# Mutating a nanobody against a Clostridium DUF3794 protein

The target is a DUF3794 domain-containing protein from Clostridium, and the sequence used may cover just one domain.

Target sequence: MINIYENLIEYSGVSEYIPKDISCYKEFNLESVINLSFDRPKMKEIIKTSIKPKINSTRIINTPTGKSLEGQELTGKKYIIEGQVNIRIDYLSETEDNKVHCTRYKQNFSSGIILHRNIVNNSILIPSIFIEQINAELLSNEQALVITTLLSTVEV

Starting nanobody: QVQLQESGGGLVQPGGSLRLSCAASGRTENIVLASWFRQAPGKEREFVATATWSGGRLFYADSVQGRFTVSRDNAKNTVYLQMNSLKPEDTAVYYCAIQEQISKNRSYRYWGQGTQVTVSS

In silico complex, binder last:
Amino acid sequence: MINIYENLIEYSGVSEYIPKDISCYKEFNLESVINLSFDRPKMKEIIKTSIKPKINSTRIINTPTGKSLEGQELTGKKYIIEGQVNIRIDYLSETEDNKVHCTRYKQNFSSGIILHRNIVNNSILIPSIFIEQINAELLSNEQALVITTLLSTVEV
Amino acid sequence: QVQLQESGGGLVQPGGSLRLSCAASGRTENIVLASWFRQAPGKEREFVATATWSGGRLFYADSVQGRFTVSRDNAKNTVYLQMNSLKPEDTAVYYCAIQEQISKNRSYRYWGQGTQVTVSS
């Protein structure tokens, strides 16, 4: 079978640097379904997706100890990051007016990071959010799917 | 370059099952997303399902939720669409689409040529 169609999609916001040797982190995918408002030109082709993360709040919570379903050691403390990604989609419209149109979307997220047992509630902790990968898919002329792979970290 | 080979379509009675395959070859190490779309005669192409290549994250259109399942065979670089409880409304040409990540900031989307699925008594 030979491919009969291909197109380029650009992304902005993937982190230049992904830290190594981090002891407290959580990697997760965030899926955003973006519906175009009725007064926007309908989409024919996504040309670029831009994403900026933002941390809104953080806290330490107490949790049960033991092992997770994935076998991870549950130390009894988690660091919670509440945040959002601000998504911009640049697209070409079905009207073929040769203009770039855009739509914006905000997707909230929550991430829980397992902390070391020796972390106390008043420790100074430095949170960060990194974008590892962005992908976009046009589901219809009115709907797009954006998948963002996020890495949340906390440094002591 | 990624090359796609779709197979598994055919004629089936309502209530039956089919399994579609989309085999990727060539530069397959950077595939990040696989999707299924379909197009019935006289209609626009519609989304069916999407899966991430590495993480198994799955997204389905409402019309197929609970009846269709996407799966992947890493050894064969193949994505499957298991279609159960088929209805006449599922009659369409089914297309596989793959995205290849060519850099941190860019991907290419590739389409197969499609495979016909016909559901009729």

The site is built largely from β-strands. In the starting model, the binder's CDR3 runs alongside target N7 to Y11, pairing backbone to backbone. CDR1, CDR2 and part of the framework cover an adjoining surface that includes target E31, V33, N135, E137, L139 and L145.

Numbering is sequential along each chain and follows no antibody scheme. All structures and effects on binding are computed predictions, with nothing measured. Each candidate mutates the incumbent, the best design so far, and is compared with it.

## 1. R106V

R106V ranks level with the incumbent and is not kept. In CDR3, valine packs against target L8 as arginine does, which suggests that neither the long side chain nor its charge is needed here.

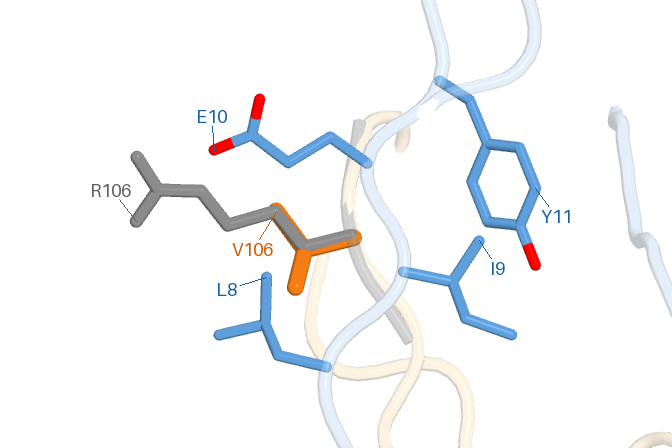
R106V beside target L8, I9, E10 and Y11, with the old side chain gray, the new one orange and target residues blue. Here and below, any dashes link polar atoms that lie close in one sampled model; the description keeps to bonds found in a majority of the models.

## 2. R106G

With R106G the modelled interface deteriorates, so arginine stays. Glycine gives up the packing on target L8 and only grazes I9, E10 and Y11. Its flexibility may be the greater problem, since it sits between binder N105 and S107, both of which pair with the target backbone.

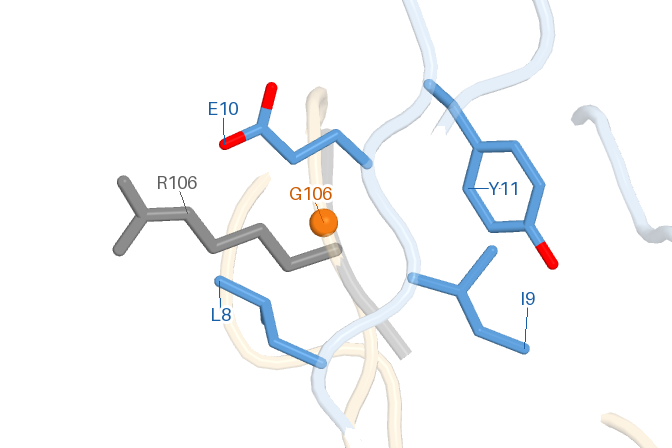
R106G with target L8, I9, E10 and Y11.

## 3. S107A

S107A leaves the ranking essentially unchanged and is set aside. Alanine keeps this CDR3 position's backbone hydrogen bond with target I9 but loses serine's hydrogen bond and packing with Y11. The hydroxyl appears dispensable, although shifts in other contacts could mask a cost.

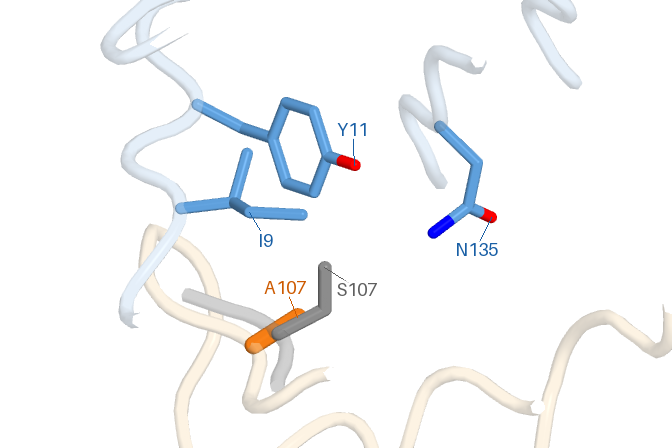
S107A with target I9, Y11 and N135.

## 4. L33Y

L33Y is expected to reduce affinity and is dropped. The CDR1 leucine only brushes target E137 and I147, whereas tyrosine packs on both, as well as N135 and L145, and hydrogen-bonds to the N135 backbone. However, binder F37 loses its packing on target E137. The ring may crowd a surface that other residues already use.

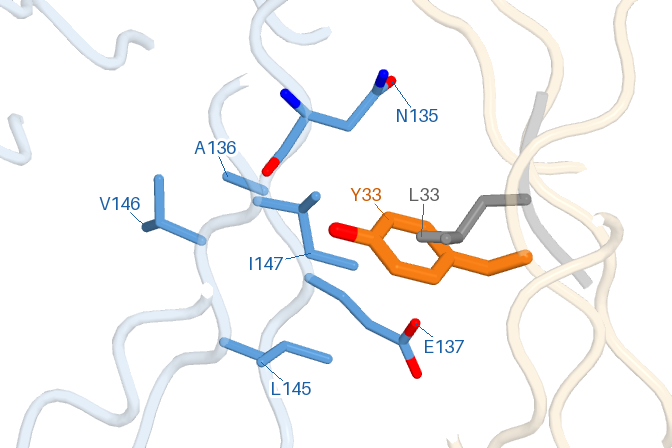
L33Y among target N135, E137, L145 and I147.

## 5. R106A

R106A ranks about the same as the incumbent, which stands. Alanine makes only glancing contact with target L8 through Y11, so lost L8 packing is unlikely to explain the glycine result. Arginine, valine and alanine all have a β-carbon, which probably restrains the backbone enough for strand pairing.

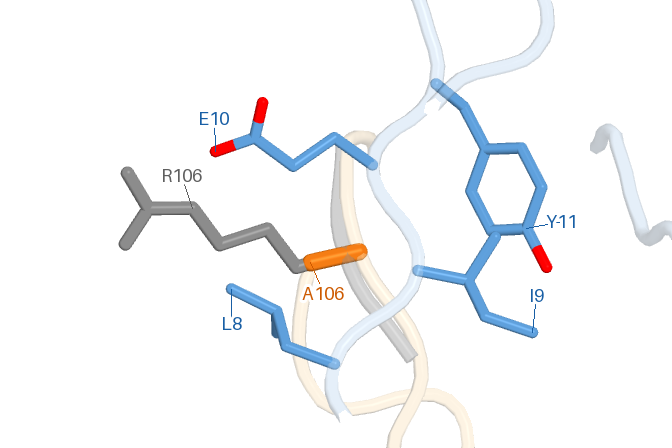
R106A next to target L8, I9, E10 and Y11.

## 6. F59W/Q101S/S107L

F59W/Q101S/S107L ranks far lower and is discarded. In CDR2, tryptophan keeps phenylalanine's packing on target V33 and L145 and extends to E31. In CDR3, S101 loses glutamine's hydrogen bond to target N135. L107 retains the backbone bond with target I9 and the packing on Y11, but not the hydrogen bond to Y11.

Both of those hydrogen bonds also disappear with S107A, at no evident cost. Added bulk is therefore a plausible cause, but no single mutation can be blamed.

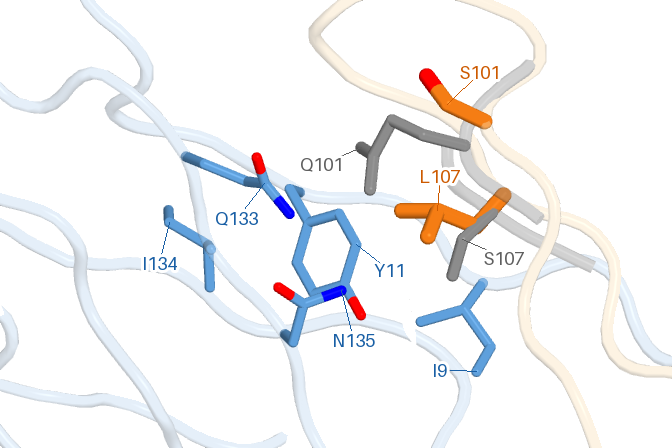
S107L and Q101S with target I9, Y11, Q133 and N135.

## 7. Y110K

Y110K has no appreciable effect on the ranking and is not retained. This CDR3 tyrosine has no stable contact with the target, and lysine merely skims target Y5. The position seems too peripheral for the change to matter.

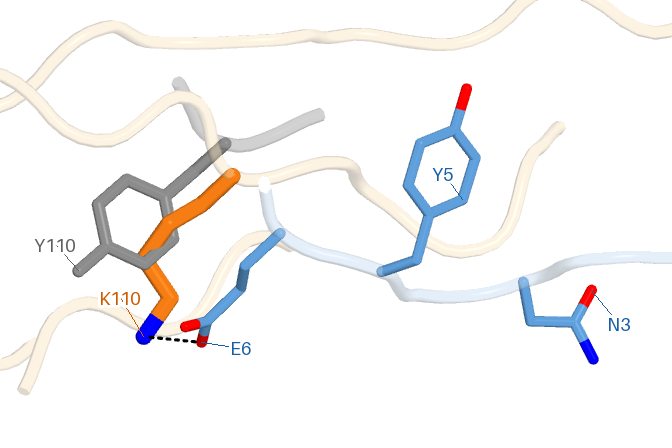
Y110K near target N3, Y5 and E6.

## 8. Y108R

Y108R improves the modelled interface and becomes the incumbent. Tyrosine at this CDR3 position packs on target L8, while arginine packs on both N7 and L8. Elsewhere, binder Q99 loses its hydrogen bond to target Y11.

Arginine's flexible stem may follow the target strand better than a rigid ring. Its charge could also suit a segment containing target E6 and E10, although it forms no salt bridge in this model.

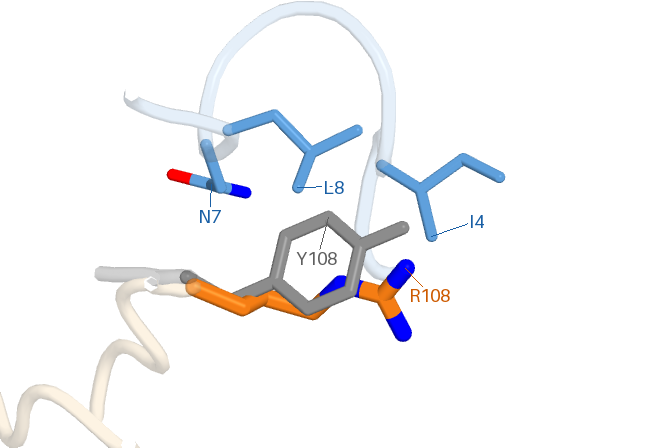
Y108R with target I4, N7 and L8.

## 9. S107T

S107T ranks alongside the incumbent without replacing it. Threonine reproduces serine's backbone bond with target I9 and its hydrogen bond and packing with Y11. Binder Q99 regains its bond to target Y11, while binder Q101 loses contact with target Q133 and N135. The extra methyl group fits with no evident net benefit.

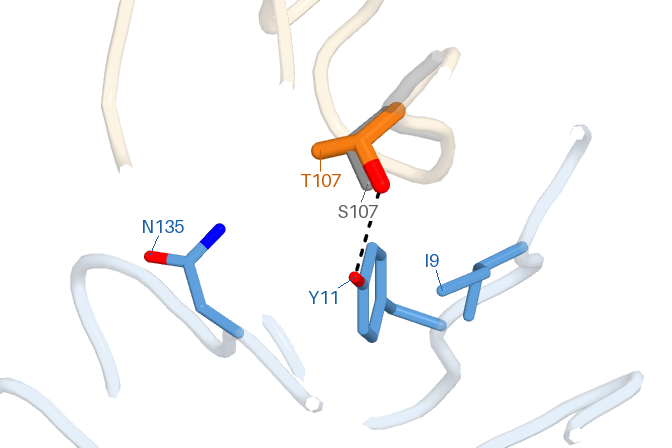
S107T beside target I9, Y11 and N135.

## 10. R57G

Predicted affinity holds steady with R57G, which is not adopted. The CDR2 arginine packs on target E31 and forms a salt bridge with it, whereas glycine hardly reaches it. The ion pair may be worth little once the cost of desolvating it and ordering a long side chain is paid. Added packing of binder F59 on target V33 and L139 could also compensate.

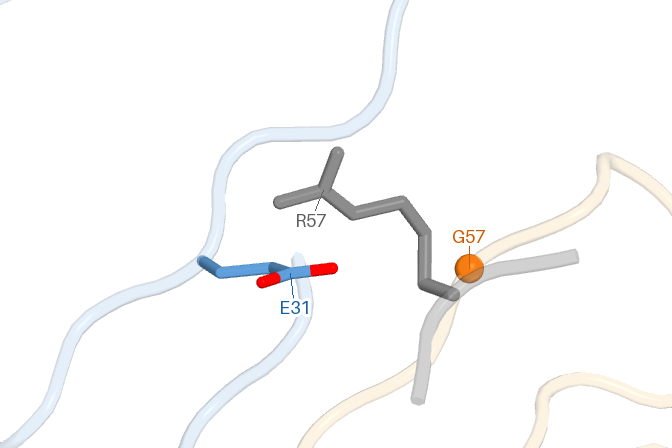
R57G with target E31.

## 11. R57S

R57S ranks higher and is carried forward with Y108R. In place of the salt bridge, serine hydrogen-bonds to target N29 and E31 and packs on E31 and I147. CDR1 contacts shift too, with binder L33 now packing on target N135 and E137.

Since glycine brings no gain, removing arginine is evidently not enough. A short polar side chain probably lets CDR2 sit close while satisfying the target's amide and carboxylate.

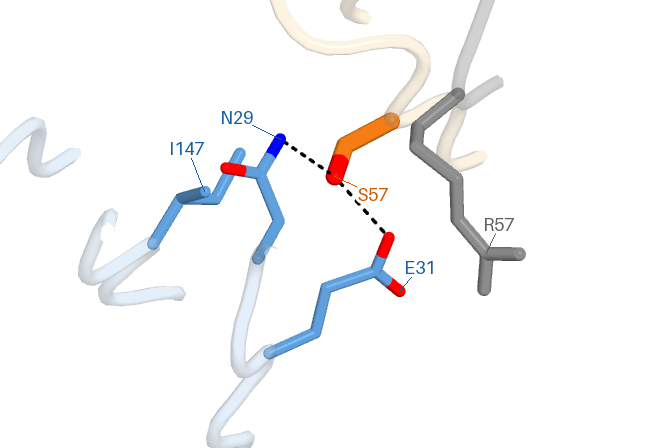
R57S with target N29, E31 and I147.

## 12. K104R

The modelled interface is no better or worse with K104R, and lysine remains. Both CDR3 side chains pack on target V14. Arginine adds a hydrogen bond to the V14 backbone and packing on E16, yet either long basic residue seems adequate against this target loop.

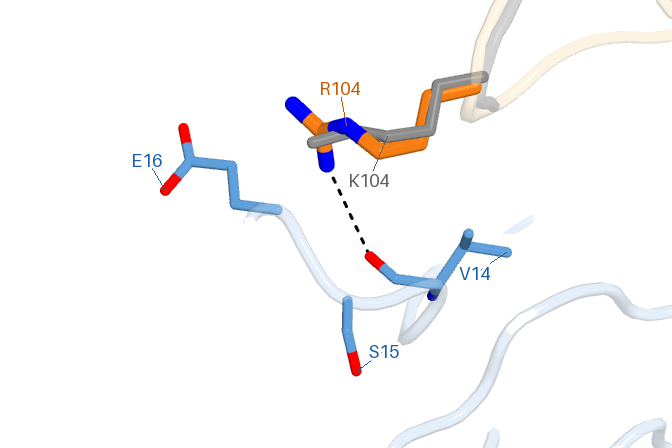
K104R beside target V14, S15 and E16.

## 13. L58E

L58E makes no real difference to the ranking and is left out. Leucine and glutamate alike have only marginal contact with target E31. This CDR2 side chain is probably too distant for the like charges to repel much.

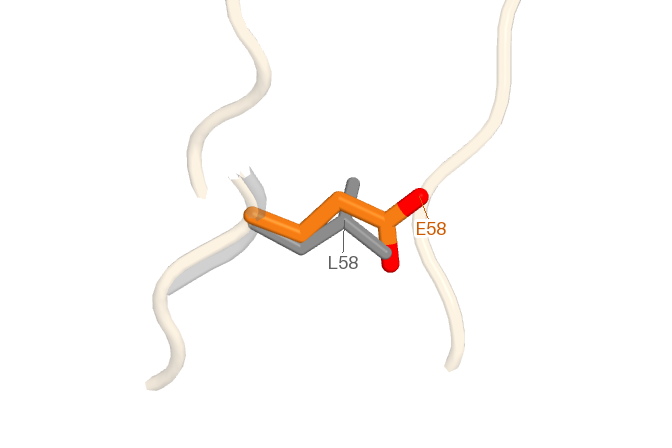
L58E, with no target residue close enough to be drawn.

## 14. R109A

R109A ties with the incumbent and is not taken up. Alanine preserves this CDR3 position's backbone bond with target N7 but loses arginine's packing on N7 and salt bridge with E137. Binder T50 gains a hydrogen bond to target E137 and packing on L145, which may offset the loss.

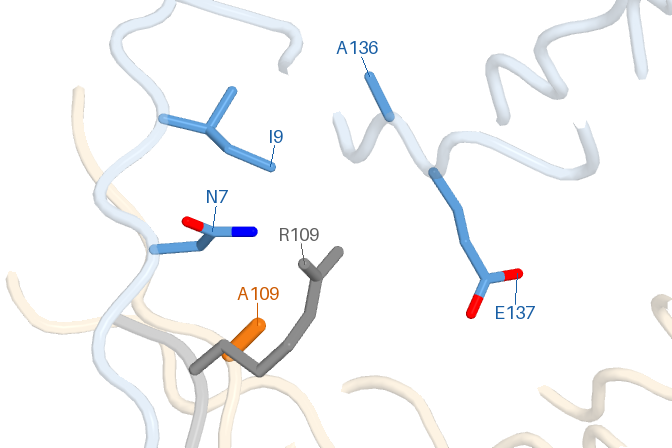
R109A with target N7, I9, A136 and E137.

## 15. T52I

With T52I the ranking barely moves, so threonine stays in CDR2. Isoleucine keeps the packing on target I147 and adds E31, while binder L33 trades target N135 and E137 for I147. The contacts appear redistributed without a better overall fit.

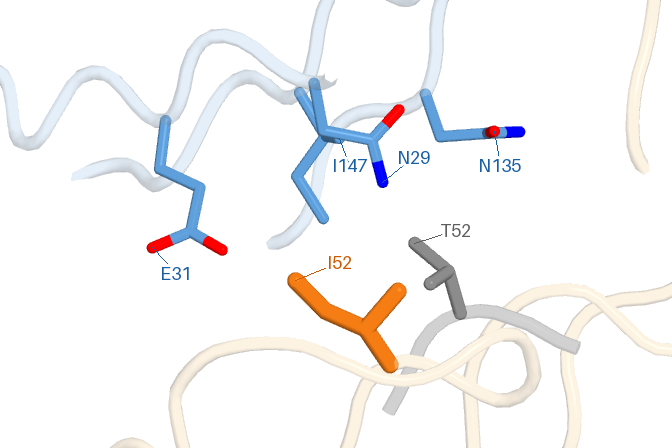
T52I among target N29, E31, N135 and I147.

## 16. S107N

S107N is expected to leave affinity much as it is and is passed over. Asparagine keeps the backbone bond with target I9 and the packing on Y11 but loses the hydrogen bond to Y11. As with alanine and threonine, the preserved backbone pairing may matter more than the side chain.

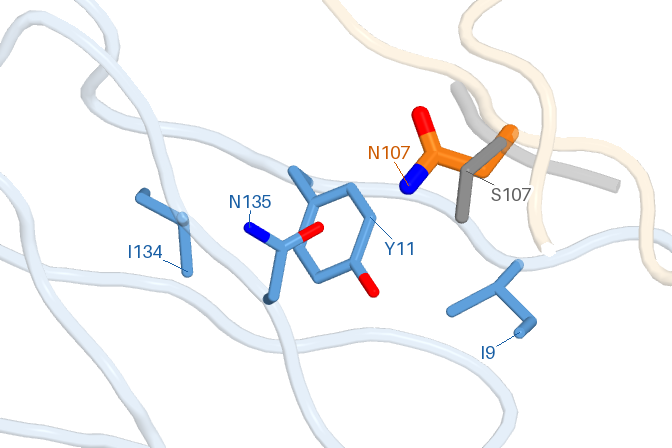
S107N with target I9, Y11 and N135.

## 17. T50Y

T50Y ranks lower and is rejected. The CDR2 threonine lies lightly against target E137 and L145, whereas tyrosine hydrogen-bonds to E31 and packs on L145 and I147. Meanwhile, binder T52 and S57 lose their packing on target I147, and binder L33 comes off target N135. As with L33Y, a large ring seems to gain contacts at its neighbors' expense.

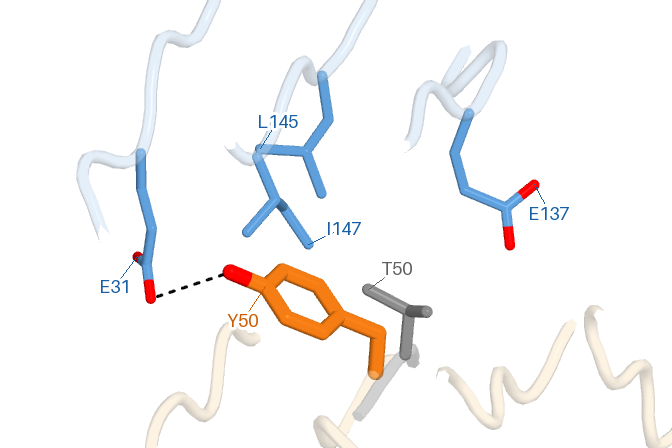
T50Y among target E31, E137, L145 and I147.

## 18. E29Y/S107T/R109K

E29Y/S107T/R109K is expected to enhance affinity and becomes the incumbent. Binder position 29, in CDR1, has no stable target contact before or after. T107 keeps serine's contacts with target I9 and Y11. K109 retains the backbone bond with target N7 and the salt bridge with E137 but loses the packing on N7. Binder K104 gains a hydrogen bond to the target S15 backbone, while binder L33 and Q99 lose contacts with target E137.

These contacts do not readily explain the gain. Removing a negative charge might help against an acidic site, and S107T alone was neutral on an earlier incumbent, but the credit belongs to the combination.

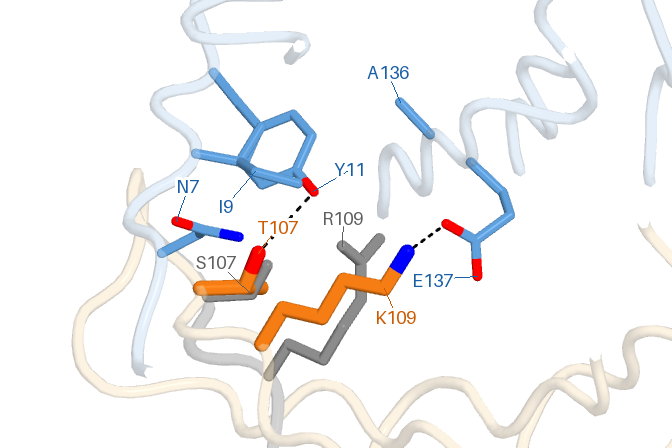
S107T and R109K with target N7, I9, Y11 and E137.

## The resulting design

The best design carries E29Y/R57S/S107T/Y108R/R109K. It ranks far higher than the start, and its interface is predicted with confidence.

Final nanobody: QVQLQESGGGLVQPGGSLRLSCAASGRTYNIVLASWFRQAPGKEREFVATATWSGGSLFYADSVQGRFTVSRDNAKNTVYLQMNSLKPEDTAVYYCAIQEQISKNRTRKYWGQGTQVTVSS

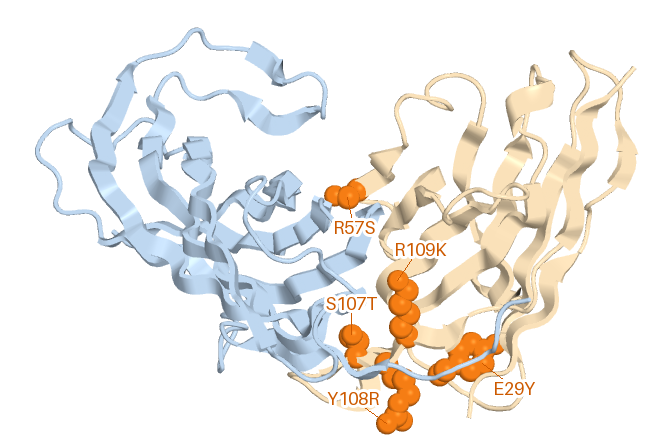
The whole final complex, with the target pale blue, the binder pale orange and the side chains that differ from the start as orange spheres.

## What this target wants from a binder

The predictions favor a CDR3 that pairs as a strand, with binder positions 105, 107 and 109 bonding to the backbone of target Y11, I9 and N7. Position 106 accepts arginine, valine or alanine, and 107 accepts small or modest polar side chains. Arginine is preferred to tyrosine at 108, where it packs on target L8. In the final model, binder R106, R108 and K109 form salt bridges with target E10, E6 and E137, respectively, although the charges at 106 and 109 appear optional. Lysine or arginine at 104 suits the loop around target V14.

On the adjoining surface, the models favor serine at binder 57, hydrogen-bonding to target N29 and E31, and accept threonine or isoleucine at 52 against target I147. Binder F47 and F59 cover the hydrophobic patch of target V33, L139 and L145, while binder S35 and F37 meet target E137. None of these last residues is mutated alone, so their importance is inferred from contacts.

The predictions argue against glycine at binder 106, tyrosine at 33 or 50, and the F59W/Q101S/S107L combination. They favor side chains that fit beside their neighbors and preserve the strand pairing over those that simply touch more of the target.